# Designing an antibody Fv against an ABM domain-containing protein from Venturiales

Target sequence: MSLDPNSLVYVVAQLKVAPGKLDEVLGGFTEMASKVEAGEPGCLSYQYFYNEKDGELAVFEIYKDMAAVEAHRNSEHFKEATGARSEGLFTEPPKFSILQRKGGFRRF

Starting Fv, numbered sequentially along each chain: VH: QVHLEESGGGLVKPGGSLRLSCVASGFTFSDYDMSWIRQAPGKGLEWLSYIRDEGLLISNADSMKGRFTISRDNARSSLYLQVHSLRVEDTAVYYCARNYLYGGRSYQAGDHWGQGTLVTVSS VL: QSALTQPPSASGTPGQRVTISCSGSSSKIRRMFVHWYQQLPGTAPKLLIYSNNKRASGVPDRFSGSRSGTSASLAISGLRSEDEADYYCAAQNIFLLTSVFGTGTKVTVL

Computed backbone of the complex, before any changes:
């Protein structure tokens, strides 16, 4: 049975990357995305994007429900990424929103 | 014009429970993350709990885990703290605080506080 | 668990500069954003500084914050009698949404 896209939980996060830290940040997200894909069946999509002009990394996440969001936030890989490894990588708190889809389409 | 008013404090015996309330006015309550902080008489500030604006994510101090439950009702512009299994050391003034919001980013930086509600735990 | 460490007191005469430190376990401050509050006797705290060094609305520029490695500092320049209060730092972890206060510093104006 296909999941109803309008019943899912969508998260958009925007992170300000500190000058000179992009490669380290991207390495961390490569590791995070791999662990999420392997260990979090409730996370349906986990993608990150970078705007070089603004120094801003955007993360777009899709979850089955809020329990899956909580599982992500309680995971060891999340705690590792947000602990000592985050030191000096970001200059501001993230903007992040927990959203419900209200319409649109996705071909892929 | 931003106003926060706590209530629900009082005298309670050890092991008892209370429900603290914080009623907000003068701003759009549902736009702001909220926190509870306490201060024992003559002592410093202690962060207790945090809840996001939509009520979907919560964070608690480790020392309060399992005994204190934060919640909010955006339709009533109200924040709550349910406190259980109270101990003498829980005697404090309990504050609600509105967390600063700037540029779409929320800080755990209480930019407005209520006047507090006193909880006294004594046999 | 552990509050951030502040000196219990600090003092100065009118016009002087007073600096209050805020420190934690070795790496805690490096990963967190630090805020500062003033608490006048018998009142709720008032936000002075957020995000290490940004002044809250209406706070005079004689209050300044900084962070260096494992510690944070609040400086009060041009000390005035109305600055006599308790001052608290707080540090937030922006990803885990946790926070912790410092132990507090009583500032006395001599």
């Amino acid at each position: 049975m296909s999941l109803d896209p309008n019943s899912l939980v969508y998260v958009v996060a925007q992170l300000k990357v500190a000058p000179g830290k992009l490669d380290e940040v991207l390495g961390g997200f490569t590791e995070m995305a791999s662990k999420v894909e392997a260990g979090e069946p409730g996370c349906l999509s986990y993608q990150y994007f970078y705007n070089e002009k603004d120094g801003e990394l955007a993360v777009f996440e899709i979850y089955k429900d809020m329990a899956a969001v909580e599982a992500h936030r309680n995971s060891e890989h999340f705690k590792e990424a947000t602990g000592a490894r985050s030191e000096g990588l970001f200059t501001e708190p993230p903007k992040f929103s927990i959203l419900q889809r209200k319409g649109g389409f996705r071909r892929f | 014009q931003v106003h926060l008013e706590e209530s629900g404090g009082g005298l309670v015996k050890p092991g008892g429970s209370l429900r603290l309330s914080c009623v907000a006015s003068g701003f759009t309550f549902s736009d702001y993350d909220m926190s509870w902080i306490r201060q024992a008489p003559g002592k410093g500030l202690e962060w207790l709990s945090y809840i996001r604006d939509e009520g979907l994510l919560i964070s608690n101090a480790d020392s309060m885990k399992g005994r204190f439950t934060i919640s909010r009702d955006n339709a009533r512009s109200s924040l709550y703290l349910q406190v259980h299994s109270l101990r003498v050391e829980d005697t404090a003034v309990y504050y609600c605080a509105r967390n600063y919001l700037y540029g779409g980013r929320s800080y755990q930086a209480g930019d407005h506080w209520g006047q507090g509600t006193l909880v006294t735990v004594s046999s | 668990q552990s509050a951030l460490t502040q000196p219990p007191s600090a003092s100065g005469t009118p016009g002087q500069r007073v600096t209050i430190s805020c420190s934690g376990s070795s790496s805690k401050i490096r990963r967190m954003f630090v805020h500062w509050y003033q608490q006048l006797p018998g009142t709720a705290p008032k936000l002075l500084i957020y995000s290490n060094n940004k002044r809250a609305s209406g706070v005079p520029d004689r209050f300044s914050g900084s962070r260096s490695g494992t510690s944070a500092s609040l400086a009060i320049s041009g000390l005035r009698s109305e600055d006599e209060a308790d001052y608290y730092c707080a540090a937030q972890n922006i990803f885990l949404l946790t926070s912790v206060f410092g132990t507090g510093t009583k500032v006395t104006v001599l």

All structures and binding outcomes here are computed, and none has been measured.

## VH R52K and VL S27D/R31E

VH Arg52 packs against the target's Phe96 and hydrogen-bonds to its backbone. VL Arg31 rests on the target's Gly83 and Ala84, while VL Ser27 makes no steady contact.

The variant scores above the starting Fv and becomes the working design. Lys52 keeps the packing without the hydrogen bond, Glu31 touches the same residues as before, and Asp27 stays clear. These contacts do not explain the gain.

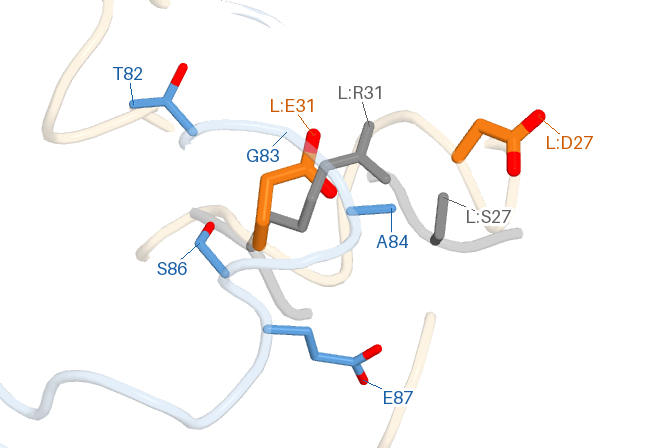
VL R31E and S27D with target Gly83, Ala84 and Glu87, showing old side chains in gray, new ones in orange and the target in blue. Only one of the repeated predictions is pictured each time, with dashes for its possible hydrogen bonds; the description keeps to bonds found in a majority of the models.

## VL N93T/L96P

In CDR-L3, Asn93 hydrogen-bonds to the backbone of the target's Thr82, and Leu96 packs against the target's Phe78.

This pair is predicted to bind more weakly than the working design. Thr93 only grazes Thr82, Pro96 makes no steady contact, and neighboring contacts rearrange. The lost hydrogen bond could be responsible, as could proline's restriction of the loop backbone.

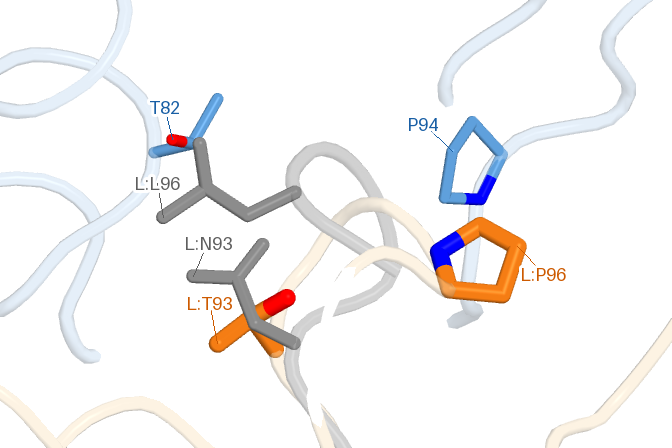
VL L96P and N93T with target Thr82 and Pro94, the old binder overlaid on the new pose.

## VH G104D/S106W and VL I94Y

In CDR-H3, Gly104 brushes the target's Lys95 and Ser106 its Pro93. VL Ile94 lies against the target's Pro93 and Pro94.

The calculation strongly disfavors the combination. Asp104 gains a salt bridge to Lys95 and Tyr94 keeps the proline contacts, but Trp106 finds no steady partner. VH Arg105, between the two VH substitutions, loses its salt bridge to the target's Glu56, suggesting a disturbed loop.

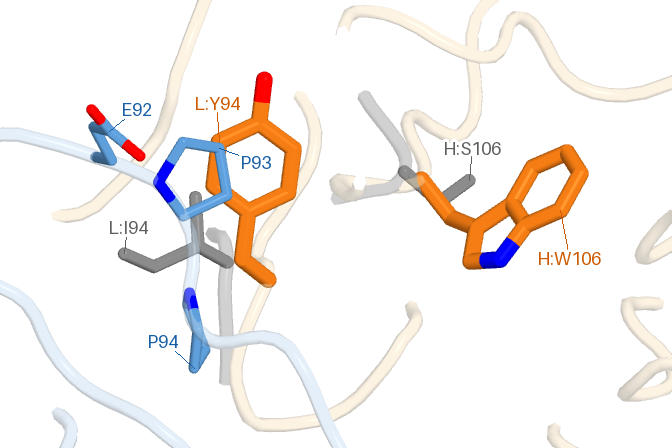
VL I94Y and VH S106W with target Glu92, Pro93 and Pro94.

## VH E54K and VL I94M/F95V

VH Glu54 packs on the target's Ile98, and VL Ile94 on its Pro93 and Pro94. VL Phe95 sits among the target's Leu15, Thr82, Phe90 and Pro94, with a backbone hydrogen bond to Arg73.

The variant scores far below the working design. Lys54 leaves the interface, and Met94 trades Pro93 for Phe90. Val95 picks up the target's Phe78 but no longer reaches Leu15 or Phe90. An underfilled hydrophobic pocket is a plausible cause, though the other substitutions may contribute.

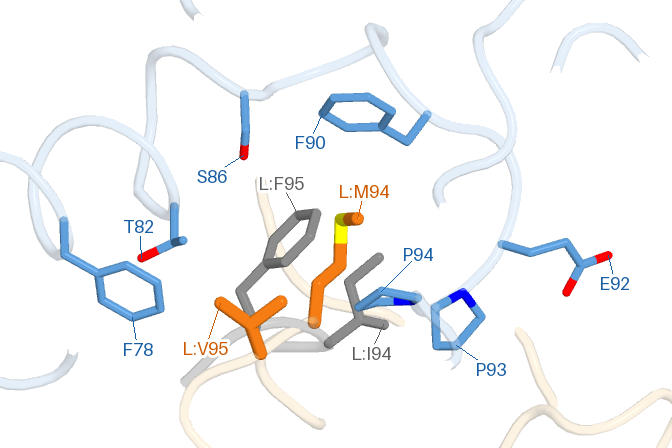
VL F95V and I94M with target Phe78, Thr82, Phe90 and Pro94.

## VH L57R

Leu57, in CDR-H2, packs against the target's Arg73 and Phe96.

This single substitution is predicted to be very damaging. Arg57 loses Phe96 and puts a positive charge beside Arg73. VH Lys52 also lets go of Phe96, and VL Phe95 loses its hydrogen bond to Arg73. Repulsion between the arginines probably unsettles the area.

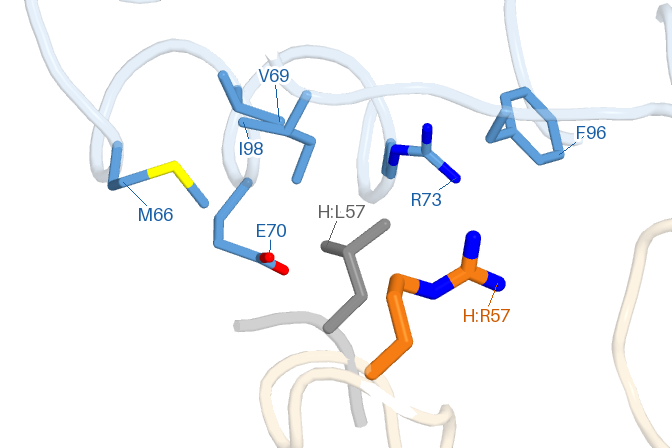
VH L57R with target Met66, Arg73, Phe96 and Ile98.

## VH S106W

Ser106 makes only glancing contact with the target's Pro93, and this time it is the only residue changed.

Predicted binding is much weaker. Despite its size, Trp106 merely skims the target's Pro93 and Pro94. The contacts do not explain the drop, although the loop may accommodate the ring poorly. This substitution could by itself account for the earlier loss with VH G104D and VL I94Y.

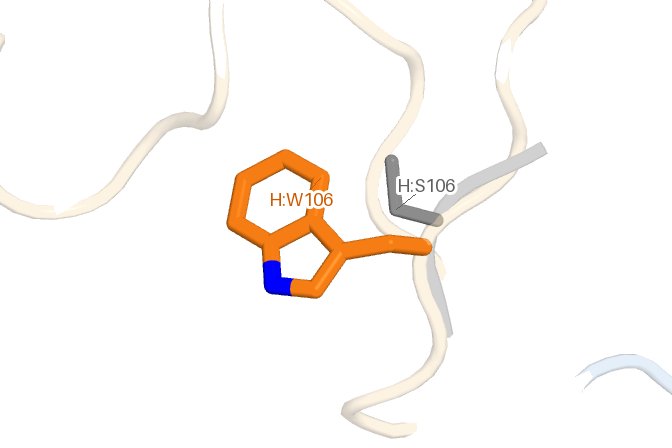
VH S106W, with no target residue close enough to be drawn.

## VH L56F/G104A/R105Y

Leu56 packs on the target's Met66 and Ile98, and Gly104 grazes its Lys95. Arg105 forms salt bridges with the target's Glu56 and Glu92 and hydrogen-bonds to the backbone of Gln14 and Pro93, despite lying near the positive Lys16.

The variant falls far below the working design in the calculation. Phe56 keeps only Ile98, and Ala104 packs on Lys95. Tyr105 still lies against the target but makes none of arginine's polar bonds. Losing that network is the likeliest cause, though it is not tested separately.

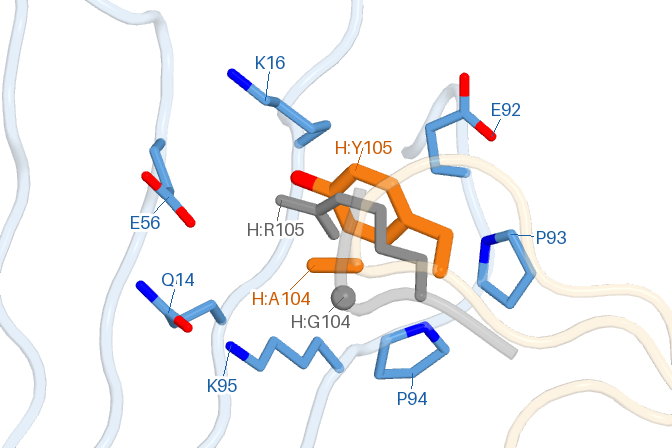
VH R105Y and G104A with target Gln14, Glu56, Glu92, Pro93 and Lys95.

## VH G103L and VL F95W

VH Gly103 lightly touches the target's Lys95. VL Phe95 occupies the pocket lined by the target's Leu15, Thr82, Phe90 and Pro94.

The pair is disfavored by the calculation. Both new residues keep their predecessors' contacts, so the reason is unclear. Tryptophan may fit the pocket less comfortably, or CDR-H3 may need glycine's flexibility.

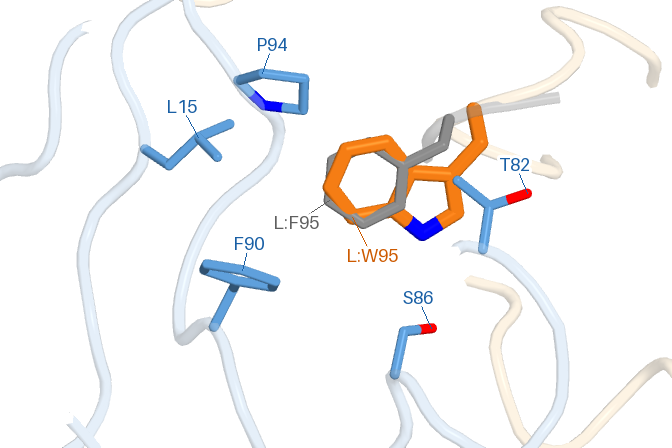
VL F95W with target Leu15, Thr82, Phe90 and Pro94.

## VH Y107W and VL R30Y/L97S

VH Tyr107 packs on the target's Pro93. VL Arg30 forms a salt bridge with the target's Glu87, and VL Leu97 grazes its Arg73.

These substitutions are predicted to be tolerated, with no clear gain, so the working design stays. Trp107 packs on Glu92 as well as Pro93, and Ser97 remains peripheral. Tyr30 touches Glu87 without a salt bridge, but the framework residue VL Arg67 now supplies one, which may compensate.

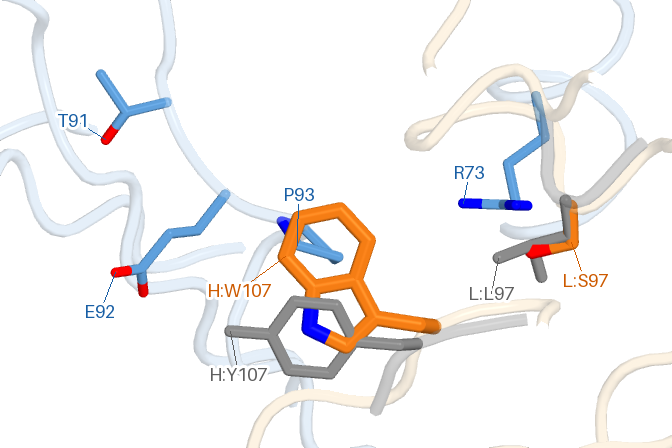
VH Y107W and VL L97S with target Arg73, Glu92 and Pro93.

## VH L57V

Leu57, which lies against the target's Arg73 and Phe96, is shortened to valine.

The variant scores level with the working design and is not kept. Val57 only brushes the target's Arg73 and Ile98, so leucine's packing seems dispensable. The earlier arginine was therefore probably penalized for its charge or length.

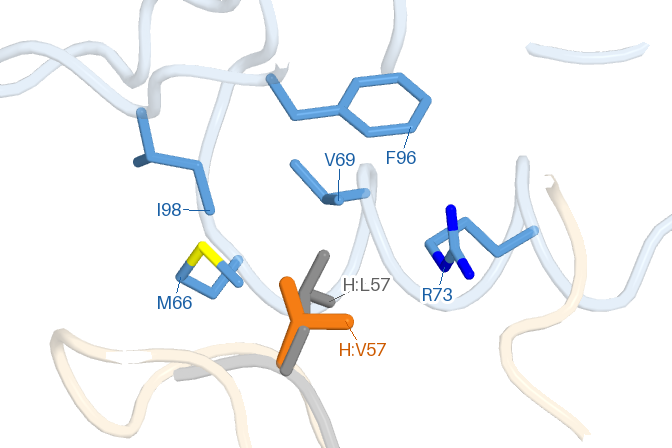
VH L57V with target Arg73, Phe96 and Ile98.

## VH S106G and VL I94V

Both residues get smaller here. VH Ser106 skims the target's Pro93, while VL Ile94 packs on Pro93 and Pro94.

The variant is predicted to bind more weakly. Val94 retains both prolines and Gly106 grazes them, so the contacts offer little explanation. A looser CDR-H3 or a smaller hydrophobic surface could each play a part.

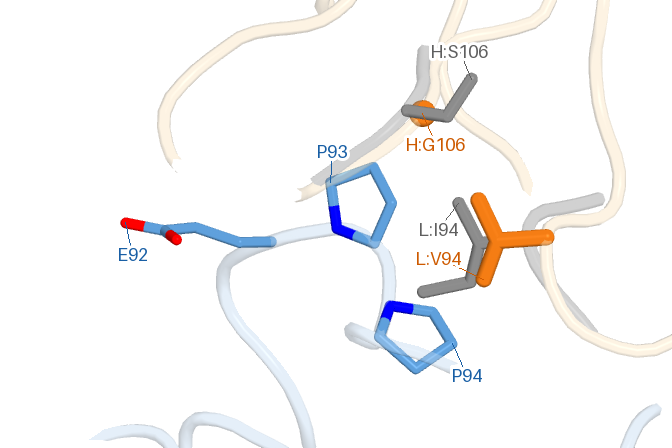
VL I94V and VH S106G with target Glu92, Pro93 and Pro94.

## VL F95L/L97Y

Phe95 reaches the target's Leu15, Thr82, Phe90 and Pro94, while Leu97 sits at the fringe of its Arg73.

Together, the substitutions score below the working design. Leu95 holds on to Thr82 and Phe90 but loses Leu15 and Pro94. Tyr97 makes only light contact with the target's Arg73, Pro94 and Phe96. As with valine, a smaller residue at VL 95 seems to fill the pocket less well.

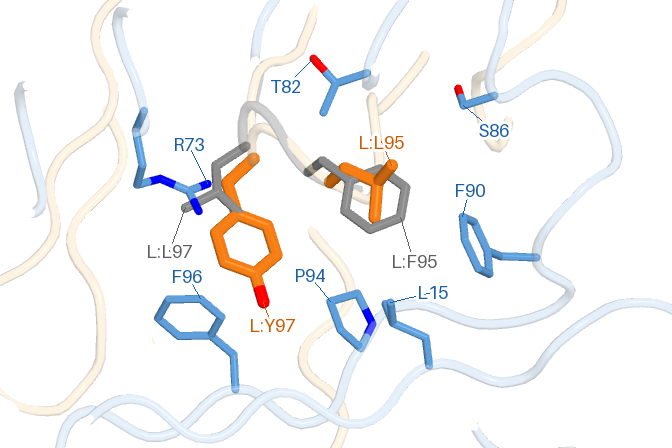
VL F95L and L97Y with target Leu15, Arg73, Thr82, Phe90 and Pro94.

## VL E31G

Glu31, introduced in the first variant, rests against Gly83 and Ala84 in the target.

Removing the side chain is predicted to be advantageous, and this becomes the working design. The backbone of Gly31 hydrogen-bonds to the target's Glu87, VL Arg67 forms a salt bridge with that same glutamate, and VL Arg30 packs on Ala84. Glycine probably lets CDR-L1 settle closer, while also removing a negative charge near Glu87.

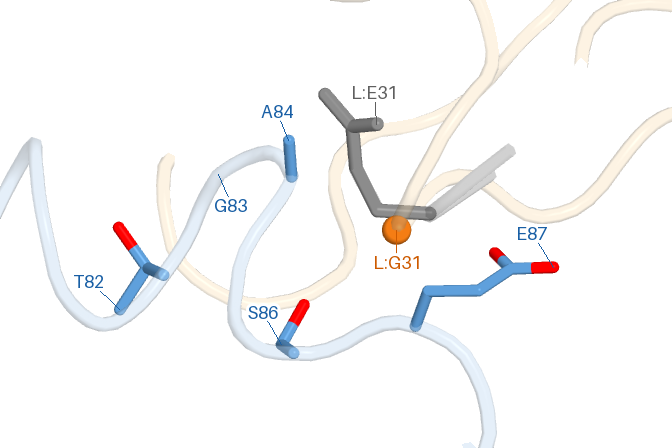
VL E31G with target Gly83, Ala84 and Glu87.

## VL L96Q/L97Y

Leu96 packs on the target's Phe78, and Leu97 has only slight contact with its Arg73.

This variant is predicted to bind more tightly and takes over as the working design. Gln96 gives up Phe78 but hydrogen-bonds to the target's Thr82 and the backbone of Lys79. Tyr97 packs against Arg73, a natural pairing of an aromatic ring with a flat, charged group. Either may drive the gain. Unlike the earlier variant with Tyr97, this one keeps VL Phe95.

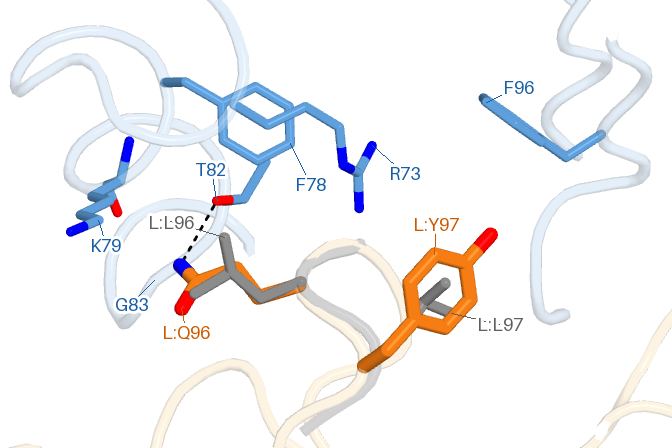
VL L96Q and L97Y with target Arg73, Phe78, Lys79 and Thr82.

## VH R105F/Y107N and VL F95T

VH Arg105 bonds to the target's Glu56 and the backbone of Gln14 and Pro93. VH Tyr107 packs on Pro93 and now hydrogen-bonds to the target's Glu92. VL Phe95 contacts the target's Thr82, Phe90, Pro94 and Arg73.

The calculation disfavors this set by a wide margin. Phe105 and Asn107 keep some packing but lose the polar bonds, and Thr95 packs only on the target's Phe78 and Thr82. Both CDR3 loops probably lose their grip, so no single substitution can be blamed.

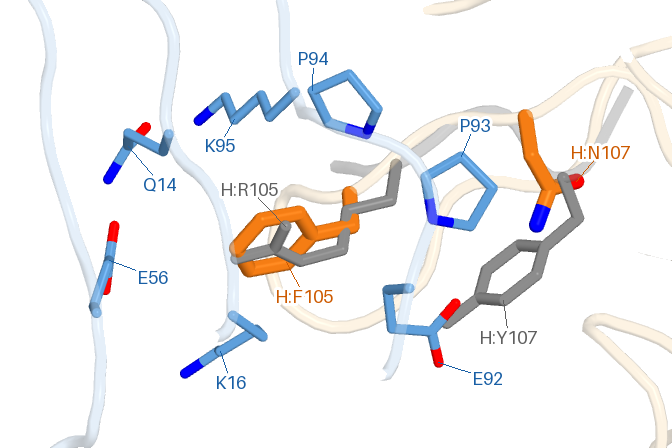
VH R105F and Y107N with target Gln14, Glu56, Glu92 and Pro93.

## VH Y107I and VL G31D

VH Tyr107 engages the target's Glu92 and Pro93, while the backbone of VL Gly31 bonds to its Glu87.

The pair scores far below the working design. Ile107 keeps Pro93 but cannot hydrogen-bond to Glu92. Asp31 rests on the target's Gly83 and Ala84 as glutamate did, and its backbone bond to Glu87 is gone. VL Arg30 replaces VL Arg67 in the salt bridge. This fits a preference for glycine at VL 31, though losing the tyrosine may also matter.

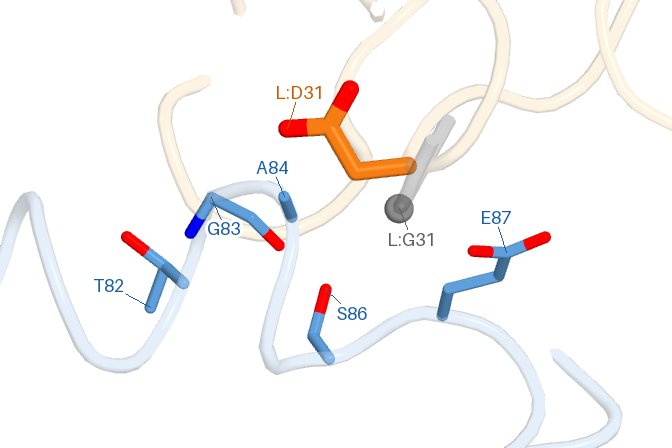
VL G31D with target Gly83, Ala84 and Glu87.

## What this target wants from a binder

The best design carries VH R52K and VL S27D/R31G/L96Q/L97Y. It is predicted to bind much more tightly than the starting Fv, and its modelled interface is confident.

Final sequence: VH: QVHLEESGGGLVKPGGSLRLSCVASGFTFSDYDMSWIRQAPGKGLEWLSYIKDEGLLISNADSMKGRFTISRDNARSSLYLQVHSLRVEDTAVYYCARNYLYGGRSYQAGDHWGQGTLVTVSS VL: QSALTQPPSASGTPGQRVTISCSGSSDKIRGMFVHWYQQLPGTAPKLLIYSNNKRASGVPDRFSGSRSGTSASLAISGLRSEDEADYYCAAQNIFQYTSVFGTGTKVTVL

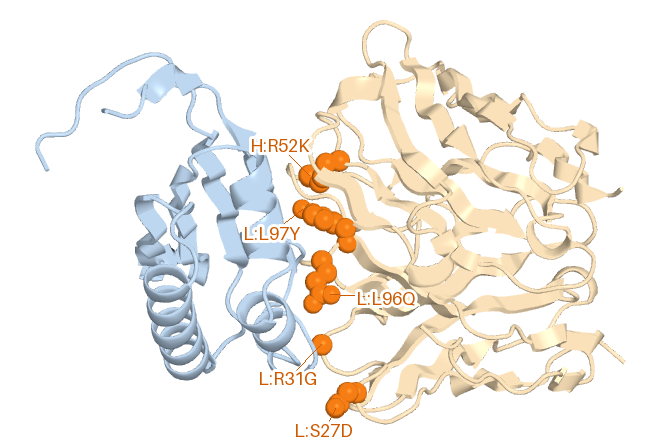
The final complex, with the target in pale blue, the binder in pale orange and side chains that differ from the start as orange spheres.

The predictions favor keeping arginine at VH 105, where it bonds to the target's Glu56 and nearby backbone, and phenylalanine at VL 95, against the target's Thr82, Phe90 and Pro94. Every variant replacing either scores lower, though always alongside other substitutions. With the same caveat, they favor isoleucine at VL 94 and an aromatic residue at VH 107, both lying on the target's Pro93.

Along the target's stretch from Lys79 to Glu87, the calculation favors close polar contact. That means glycine at VL 31, an arginine within reach of Glu87, and hydrogen bonds from VL Asn93 and Gln96. The glutamine is favored together with VL Tyr97, which packs on the target's Arg73.

VH 57 is predicted to accept either leucine or valine. The clearest things to avoid are arginine at that position, beside the target's Arg73, and tryptophan at VH 106, since each alone is predicted to weaken binding sharply.